Engineer: An aspartate on a helix of the target, a GIY-YIG nuclease family protein from Rhodobacterales, faces the CDR1 and CDR2 loops of a nanobody.

The target sequence is: MAFYTYILTCHSNTATFIGVTGDLSKRVGRHKSGCGSEYTAKHNINKLVYFEAHDTLSQAFARERKLRRWRHALKDVLINDTNPSWSDLNPEASYA

The starting nanobody is: EVQLVESGGGVVQPGGSLRLSCAASGFTSSDYAMYWYRQAAGIERELIARIDPRGDTLYVDSVKGRFTISRDNSENTMYLQMNSLRAEDTGLYYCAKLSPLGRSRGYMIIWGQGTLVTVSS

Numbering is sequential along each chain, with no antibody scheme. How do the two fit together?

Analyst: Every structure and binding effect we discuss is computed, and none is measured. That aspartate is target Asp81, which meets binder Ala33, Tyr35 and Arg50. The binder's CDR3 runs along a target strand, while its framework residues Glu44 and Glu46 form salt bridges with target Arg65 and Arg69.

Engineer: What does p.Arg105Lys do in CDR3?

Analyst: The arginine hydrogen-bonds to target Asn83 and rests against Leu89. With lysine, predicted binding is about the same, so the start remains the current lead. Lysine loses the hydrogen bond but contacts target Leu89 and Tyr95, and binder Ile109 reaches target Glu52, perhaps an even trade.

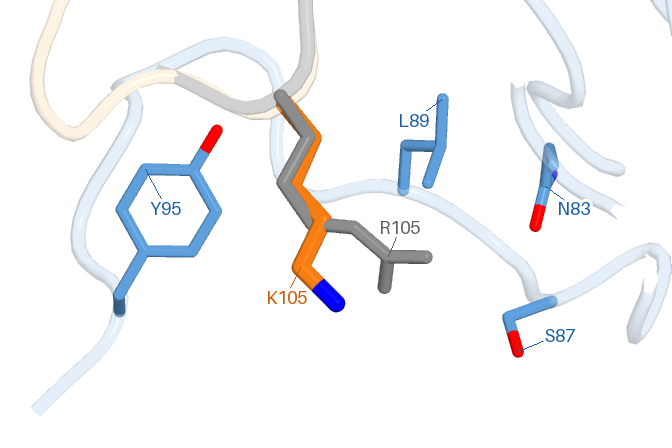
The p.Arg105Lys site, with the old side chain gray, the new one orange and target Asn83, Leu89 and Tyr95 blue. The close-ups each come from a single predicted structure, whose polar contacts are dashed; only those that persist from model to model count as bonds in the text.

Engineer: And p.Leu98Phe, in the same loop?

Analyst: The leucine only grazes target Tyr50, Leu78 and Thr82. This variant ranks far lower and has no reliable bound structure. The space there may be too tight for a ring.

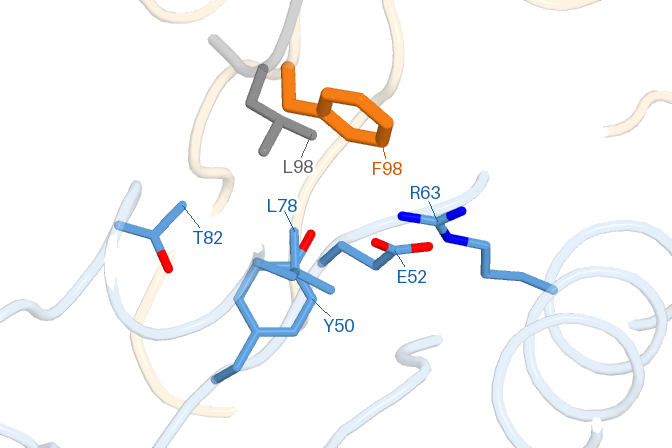
The p.Leu98Phe variant overlaid on the earlier pose, near target Tyr50, Leu78 and Thr82.

Engineer: How about p.Arg105Thr, replacing the arginine beside target Asn83 and Leu89?

Analyst: The ranking hardly moves. Threonine keeps the Leu89 contact, and binder Ser104 gains a hydrogen bond to the backbone of target Ala93. Neither the charge nor the Asn83 bond seems essential.

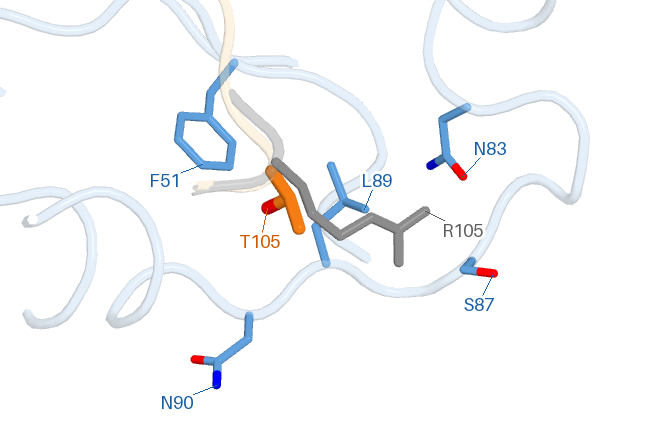
The p.Arg105Thr site with target Phe51, Asn83 and Leu89.

Engineer: What happens with p.Met108Gln?

Analyst: This CDR3 methionine just brushes target Ala53. The change is predicted to improve binding, making this the current lead. Glutamine touches Ala53 just as lightly, but binder Glu44 gains a salt bridge to target Arg69, and binder Arg103 hydrogen-bonds to target Ser94 and pairs backbones with Tyr95. The benefit may therefore be indirect.

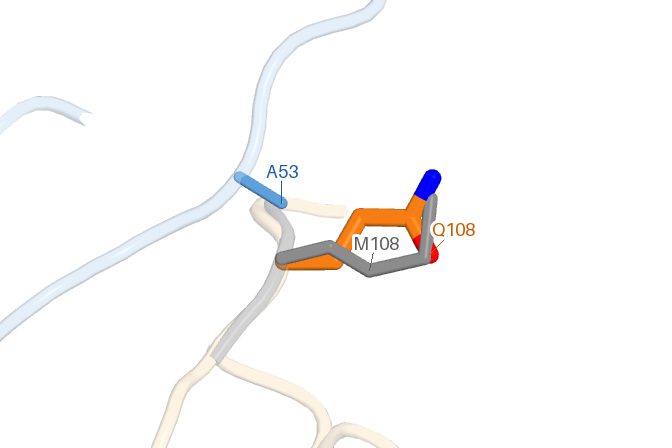
The p.Met108Gln site beside target Ala53.

Engineer: On that background, what about p.Asp52Ser in CDR2?

Analyst: The binder's aspartate sits near target Asp81, scarcely in contact. Predicted binding is stronger, and the change is kept. Serine makes no lasting contact, and the Glu44 bridge to target Arg69, the Asp61 bridge to target Arg71 and the Arg103 bond to target Ser94 disappear. Relief of repulsion between the aspartates probably outweighs those losses.

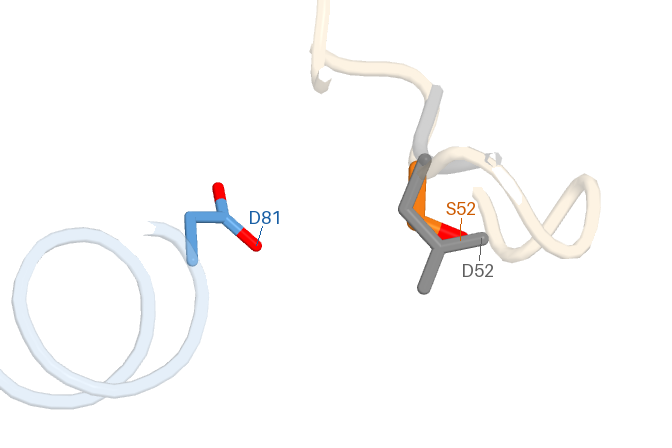
The p.Asp52Ser site beside target Asp81.

Engineer: How does p.Tyr107Thr fare?

Analyst: This CDR3 tyrosine lies against target Tyr50 and Thr82 and hydrogen-bonds to the Thr82 backbone. Its own backbone pairs with target Phe51 and Ala53. Threonine is predicted to impair binding severely, leaving no dependable pose. A short side chain could still pair with a strand, so lost ring packing is the likelier cause.

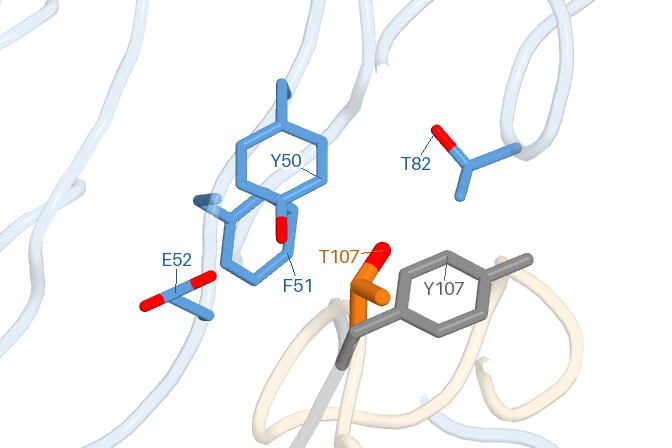
The p.Tyr107Thr site with target Tyr50, Phe51 and Thr82.

Engineer: What comes of p.Gly102Ser/p.Arg103Gln?

Analyst: In CDR3, the glycine has no persistent partner, while the arginine lies against target Ser94 and Tyr95 and pairs backbones with the latter. The variant ranks higher and becomes the current lead. Ser102 also lacks a steady contact, and Gln103 only skims target Glu92, Ala93 and Ser94. The contacts don't explain the gain, and neither change can be credited alone.

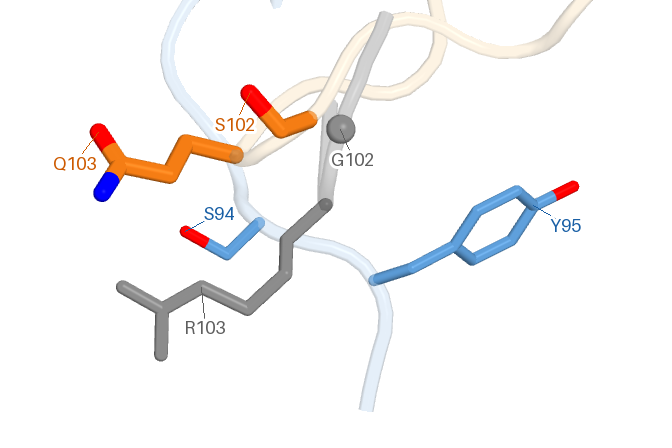
The p.Gly102Ser/p.Arg103Gln sites with target Ser94 and Tyr95.

Engineer: In CDR1, what does p.Tyr35Ser do?

Analyst: The tyrosine hydrogen-bonds to target Asp81. Predicted binding is much weaker with serine, and the nanobody's placement becomes uncertain. Serine has a hydroxyl too, but is probably too short to reach the carboxylate.

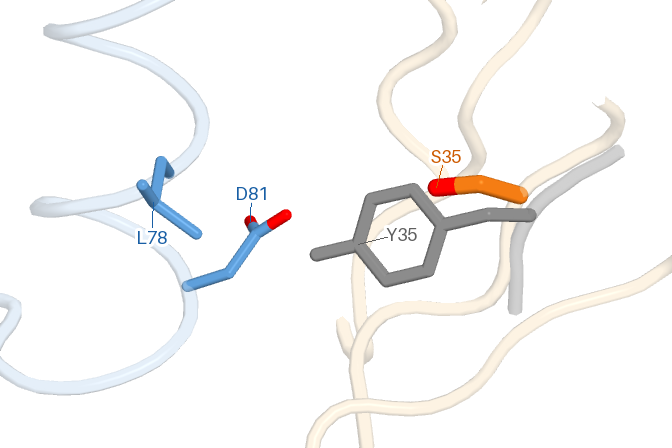
The p.Tyr35Ser site with target Leu78 and Asp81.

Engineer: And p.Tyr107Gln, replacing the ring against target Tyr50 and Thr82?

Analyst: It ranks far lower than the current lead, with no trustworthy complex. Glutamine is longer than threonine and can hydrogen-bond, but apparently cannot replace a flat aromatic surface.

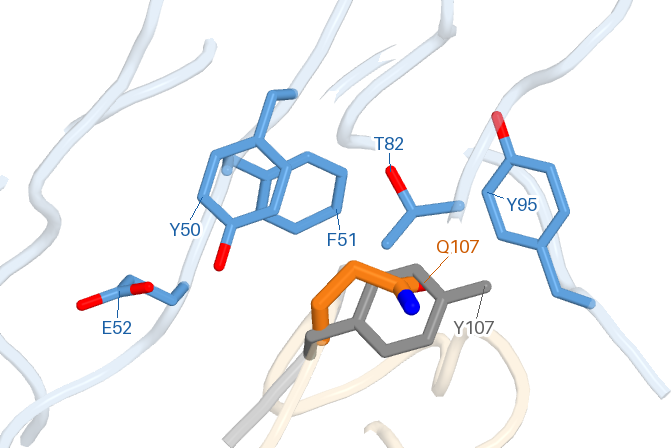
The p.Tyr107Gln site with target Tyr50, Phe51 and Thr82.

Engineer: What about p.Leu101Gln?

Analyst: This CDR3 leucine covers Ala53 on the target strand. The change is predicted to impair binding greatly, and no clear pose emerges. A polar amide is likely a poor partner for alanine's methyl group.

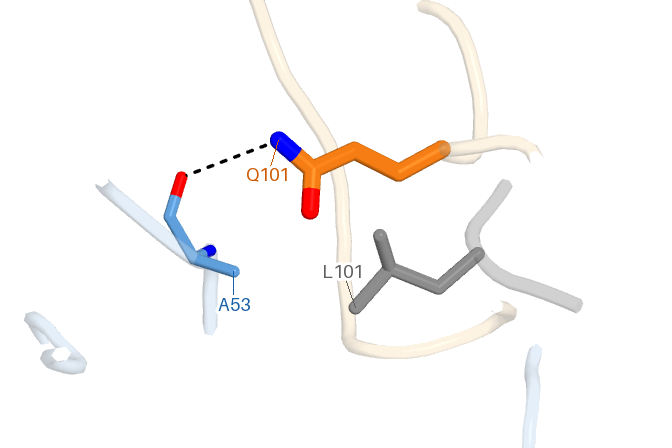
The p.Leu101Gln site beside target Ala53.

Engineer: How does p.Ser29Phe compare?

Analyst: The serine, in CDR1, has no stable contact with the target. Predicted binding is stronger, so Phe29 joins the current lead. It has no stable contact either, and binder Tyr37 stops leaning on target Lys66, which leaves the gain unexplained.

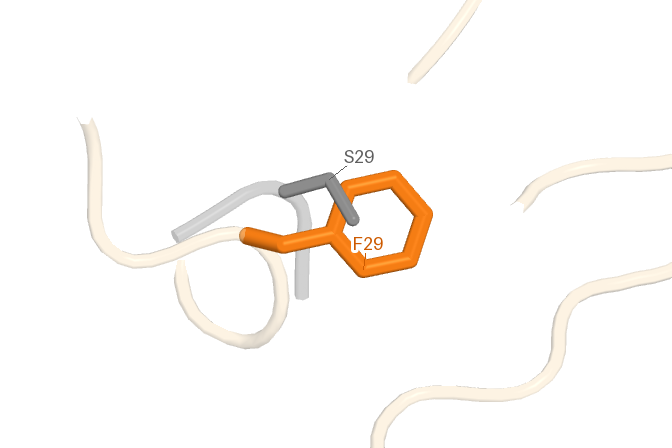
The p.Ser29Phe site, with no target residue close enough to draw.

Engineer: What happens with p.Leu58Phe/p.Tyr107Arg?

Analyst: The CDR2 leucine sits on the target helix at Leu74 and Val77, and the tyrosine holds the target strand and Thr82. The pair ranks far lower, and its contacts can't be assigned reliably. Losing the ring at 107 could suffice, judging by threonine and glutamine, so the effect of Phe58 is unknown.

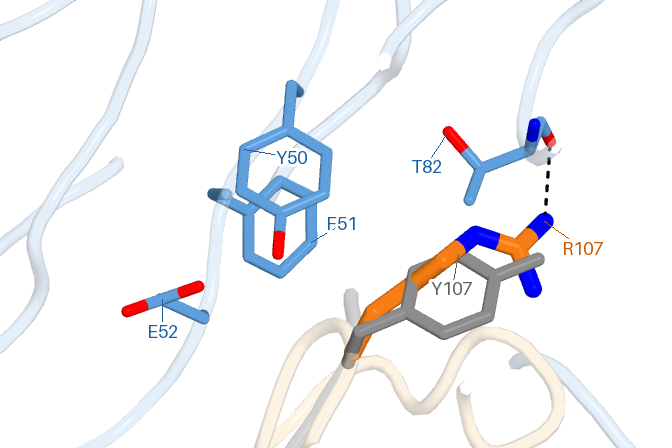
The p.Tyr107Arg site with target Tyr50, Glu52 and Thr82.

Engineer: And p.Tyr107Phe, at the tyrosine that packs against target Tyr50 and bonds to the Thr82 backbone?

Analyst: Predicted binding is essentially unchanged, and the current lead keeps tyrosine. Phenylalanine preserves the packing against target Tyr50 and Thr82 and the backbone pairing with Phe51 and Ala53, losing the Thr82 hydrogen bond. That suggests the ring matters much more than its hydroxyl.

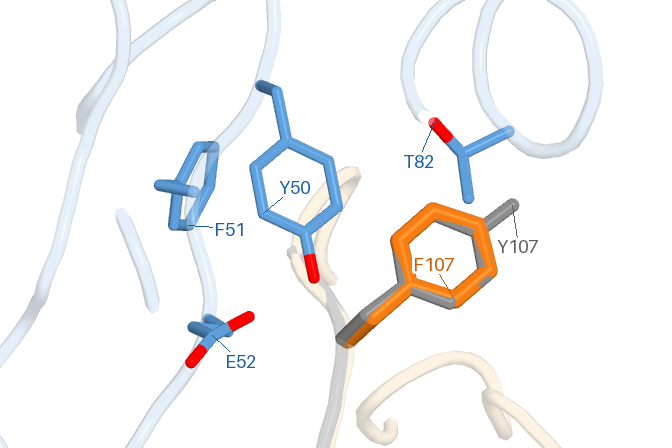
The p.Tyr107Phe site with target Tyr50, Phe51 and Thr82.

Engineer: What does p.Ala33Val/p.Tyr35Val do?

Analyst: Both CDR1 residues meet target Asp81, alanine by packing and tyrosine by a hydrogen bond. Together the changes are predicted to impair binding sharply, with no well-defined complex. Valine cannot supply that bond, which fits the serine result at 35, though crowding at 33 may contribute.

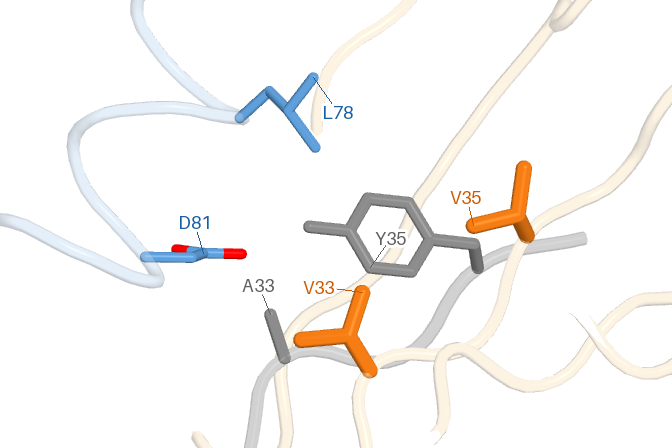
The p.Ala33Val/p.Tyr35Val sites with target Leu78 and Asp81.

Engineer: How about p.Ile109Asp?

Analyst: This CDR3 isoleucine rests against target Arg63. Predicted binding is far weaker, and the bound arrangement is unresolved. Although aspartate could in principle pair with arginine, it removes nonpolar surface and brings a negative charge near target Glu52. Either might be responsible.

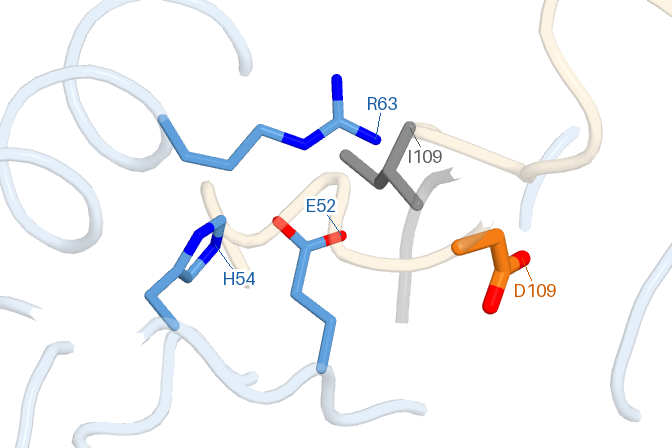
The p.Ile109Asp variant overlaid on the earlier pose, near target Glu52, His54 and Arg63.

Engineer: And p.Leu98Ile/p.Gly106Met, both in CDR3?

Analyst: In the current lead, the leucine presses against target Thr82 and the glycine lightly touches target Phe51. The variant ranks much lower and yields no convincing pose. Different branching at 98 or added bulk at 106 could distort the loop, but their effects can't be separated.

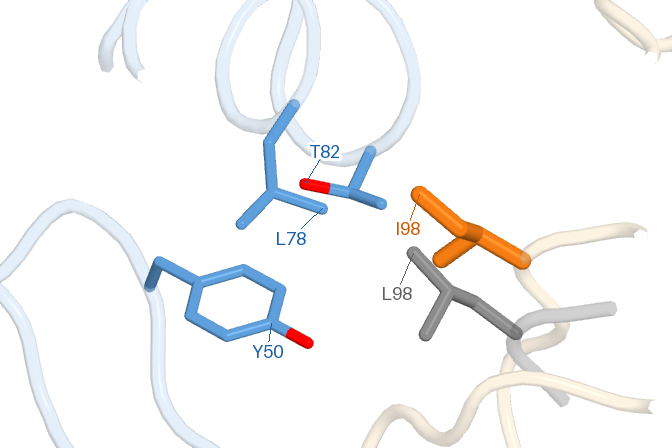
The p.Leu98Ile site with target Tyr50, Leu78 and Thr82.

Engineer: Which design ranks highest overall?

Analyst: The one carrying p.Ser29Phe/p.Asp52Ser/p.Gly102Ser/p.Arg103Gln/p.Met108Gln. Its predicted binding is far stronger than the start's, and its interface is modelled with confidence.

Its sequence is: EVQLVESGGGVVQPGGSLRLSCAASGFTFSDYAMYWYRQAAGIERELIARISPRGDTLYVDSVKGRFTISRDNSENTMYLQMNSLRAEDTGLYYCAKLSPLSQSRGYQIIWGQGTLVTVSS

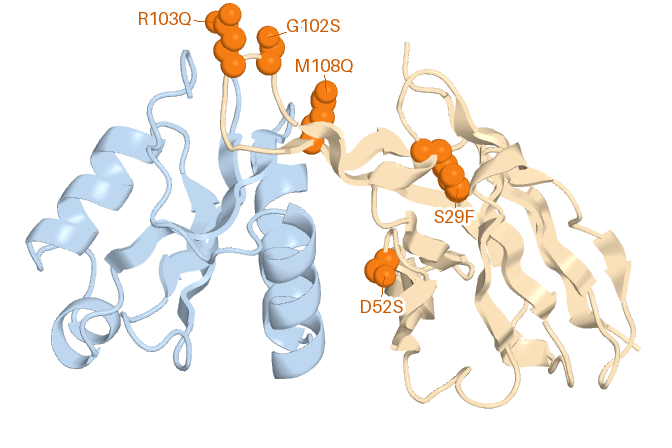
The whole final complex, with the target pale blue, the binder pale orange and side chains that differ from the start as orange spheres.

Engineer: So what does this target want from a binder?

Analyst: The predictions favor an aromatic ring at binder position 107, tyrosine or phenylalanine, lying against target Tyr50 and Thr82 while its backbone pairs with the strand. Around it they favor nonpolar side chains: Leu98 on target Thr82, Leu101 on target Ala53 and Ile109 on target Arg63. At target Asp81, they favor a long hydrogen-bond donor, binder Tyr35, and a neutral neighbor at 52.

The best design also retains the salt bridges from binder Arg50, Glu44 and Glu46, along with Leu47 on target Trp70 and Leu58 on the helix, though no variant isolates their value. Position 105 accepts lysine or threonine, and the favored residues at 29, 102, 103 and 108 have little or no direct contact.

The predictions argue against a negative charge beside target Asp81, a short side chain at 35, a bulky ring at 98, a polar replacement at 101 or 109, and losing the ring at 107.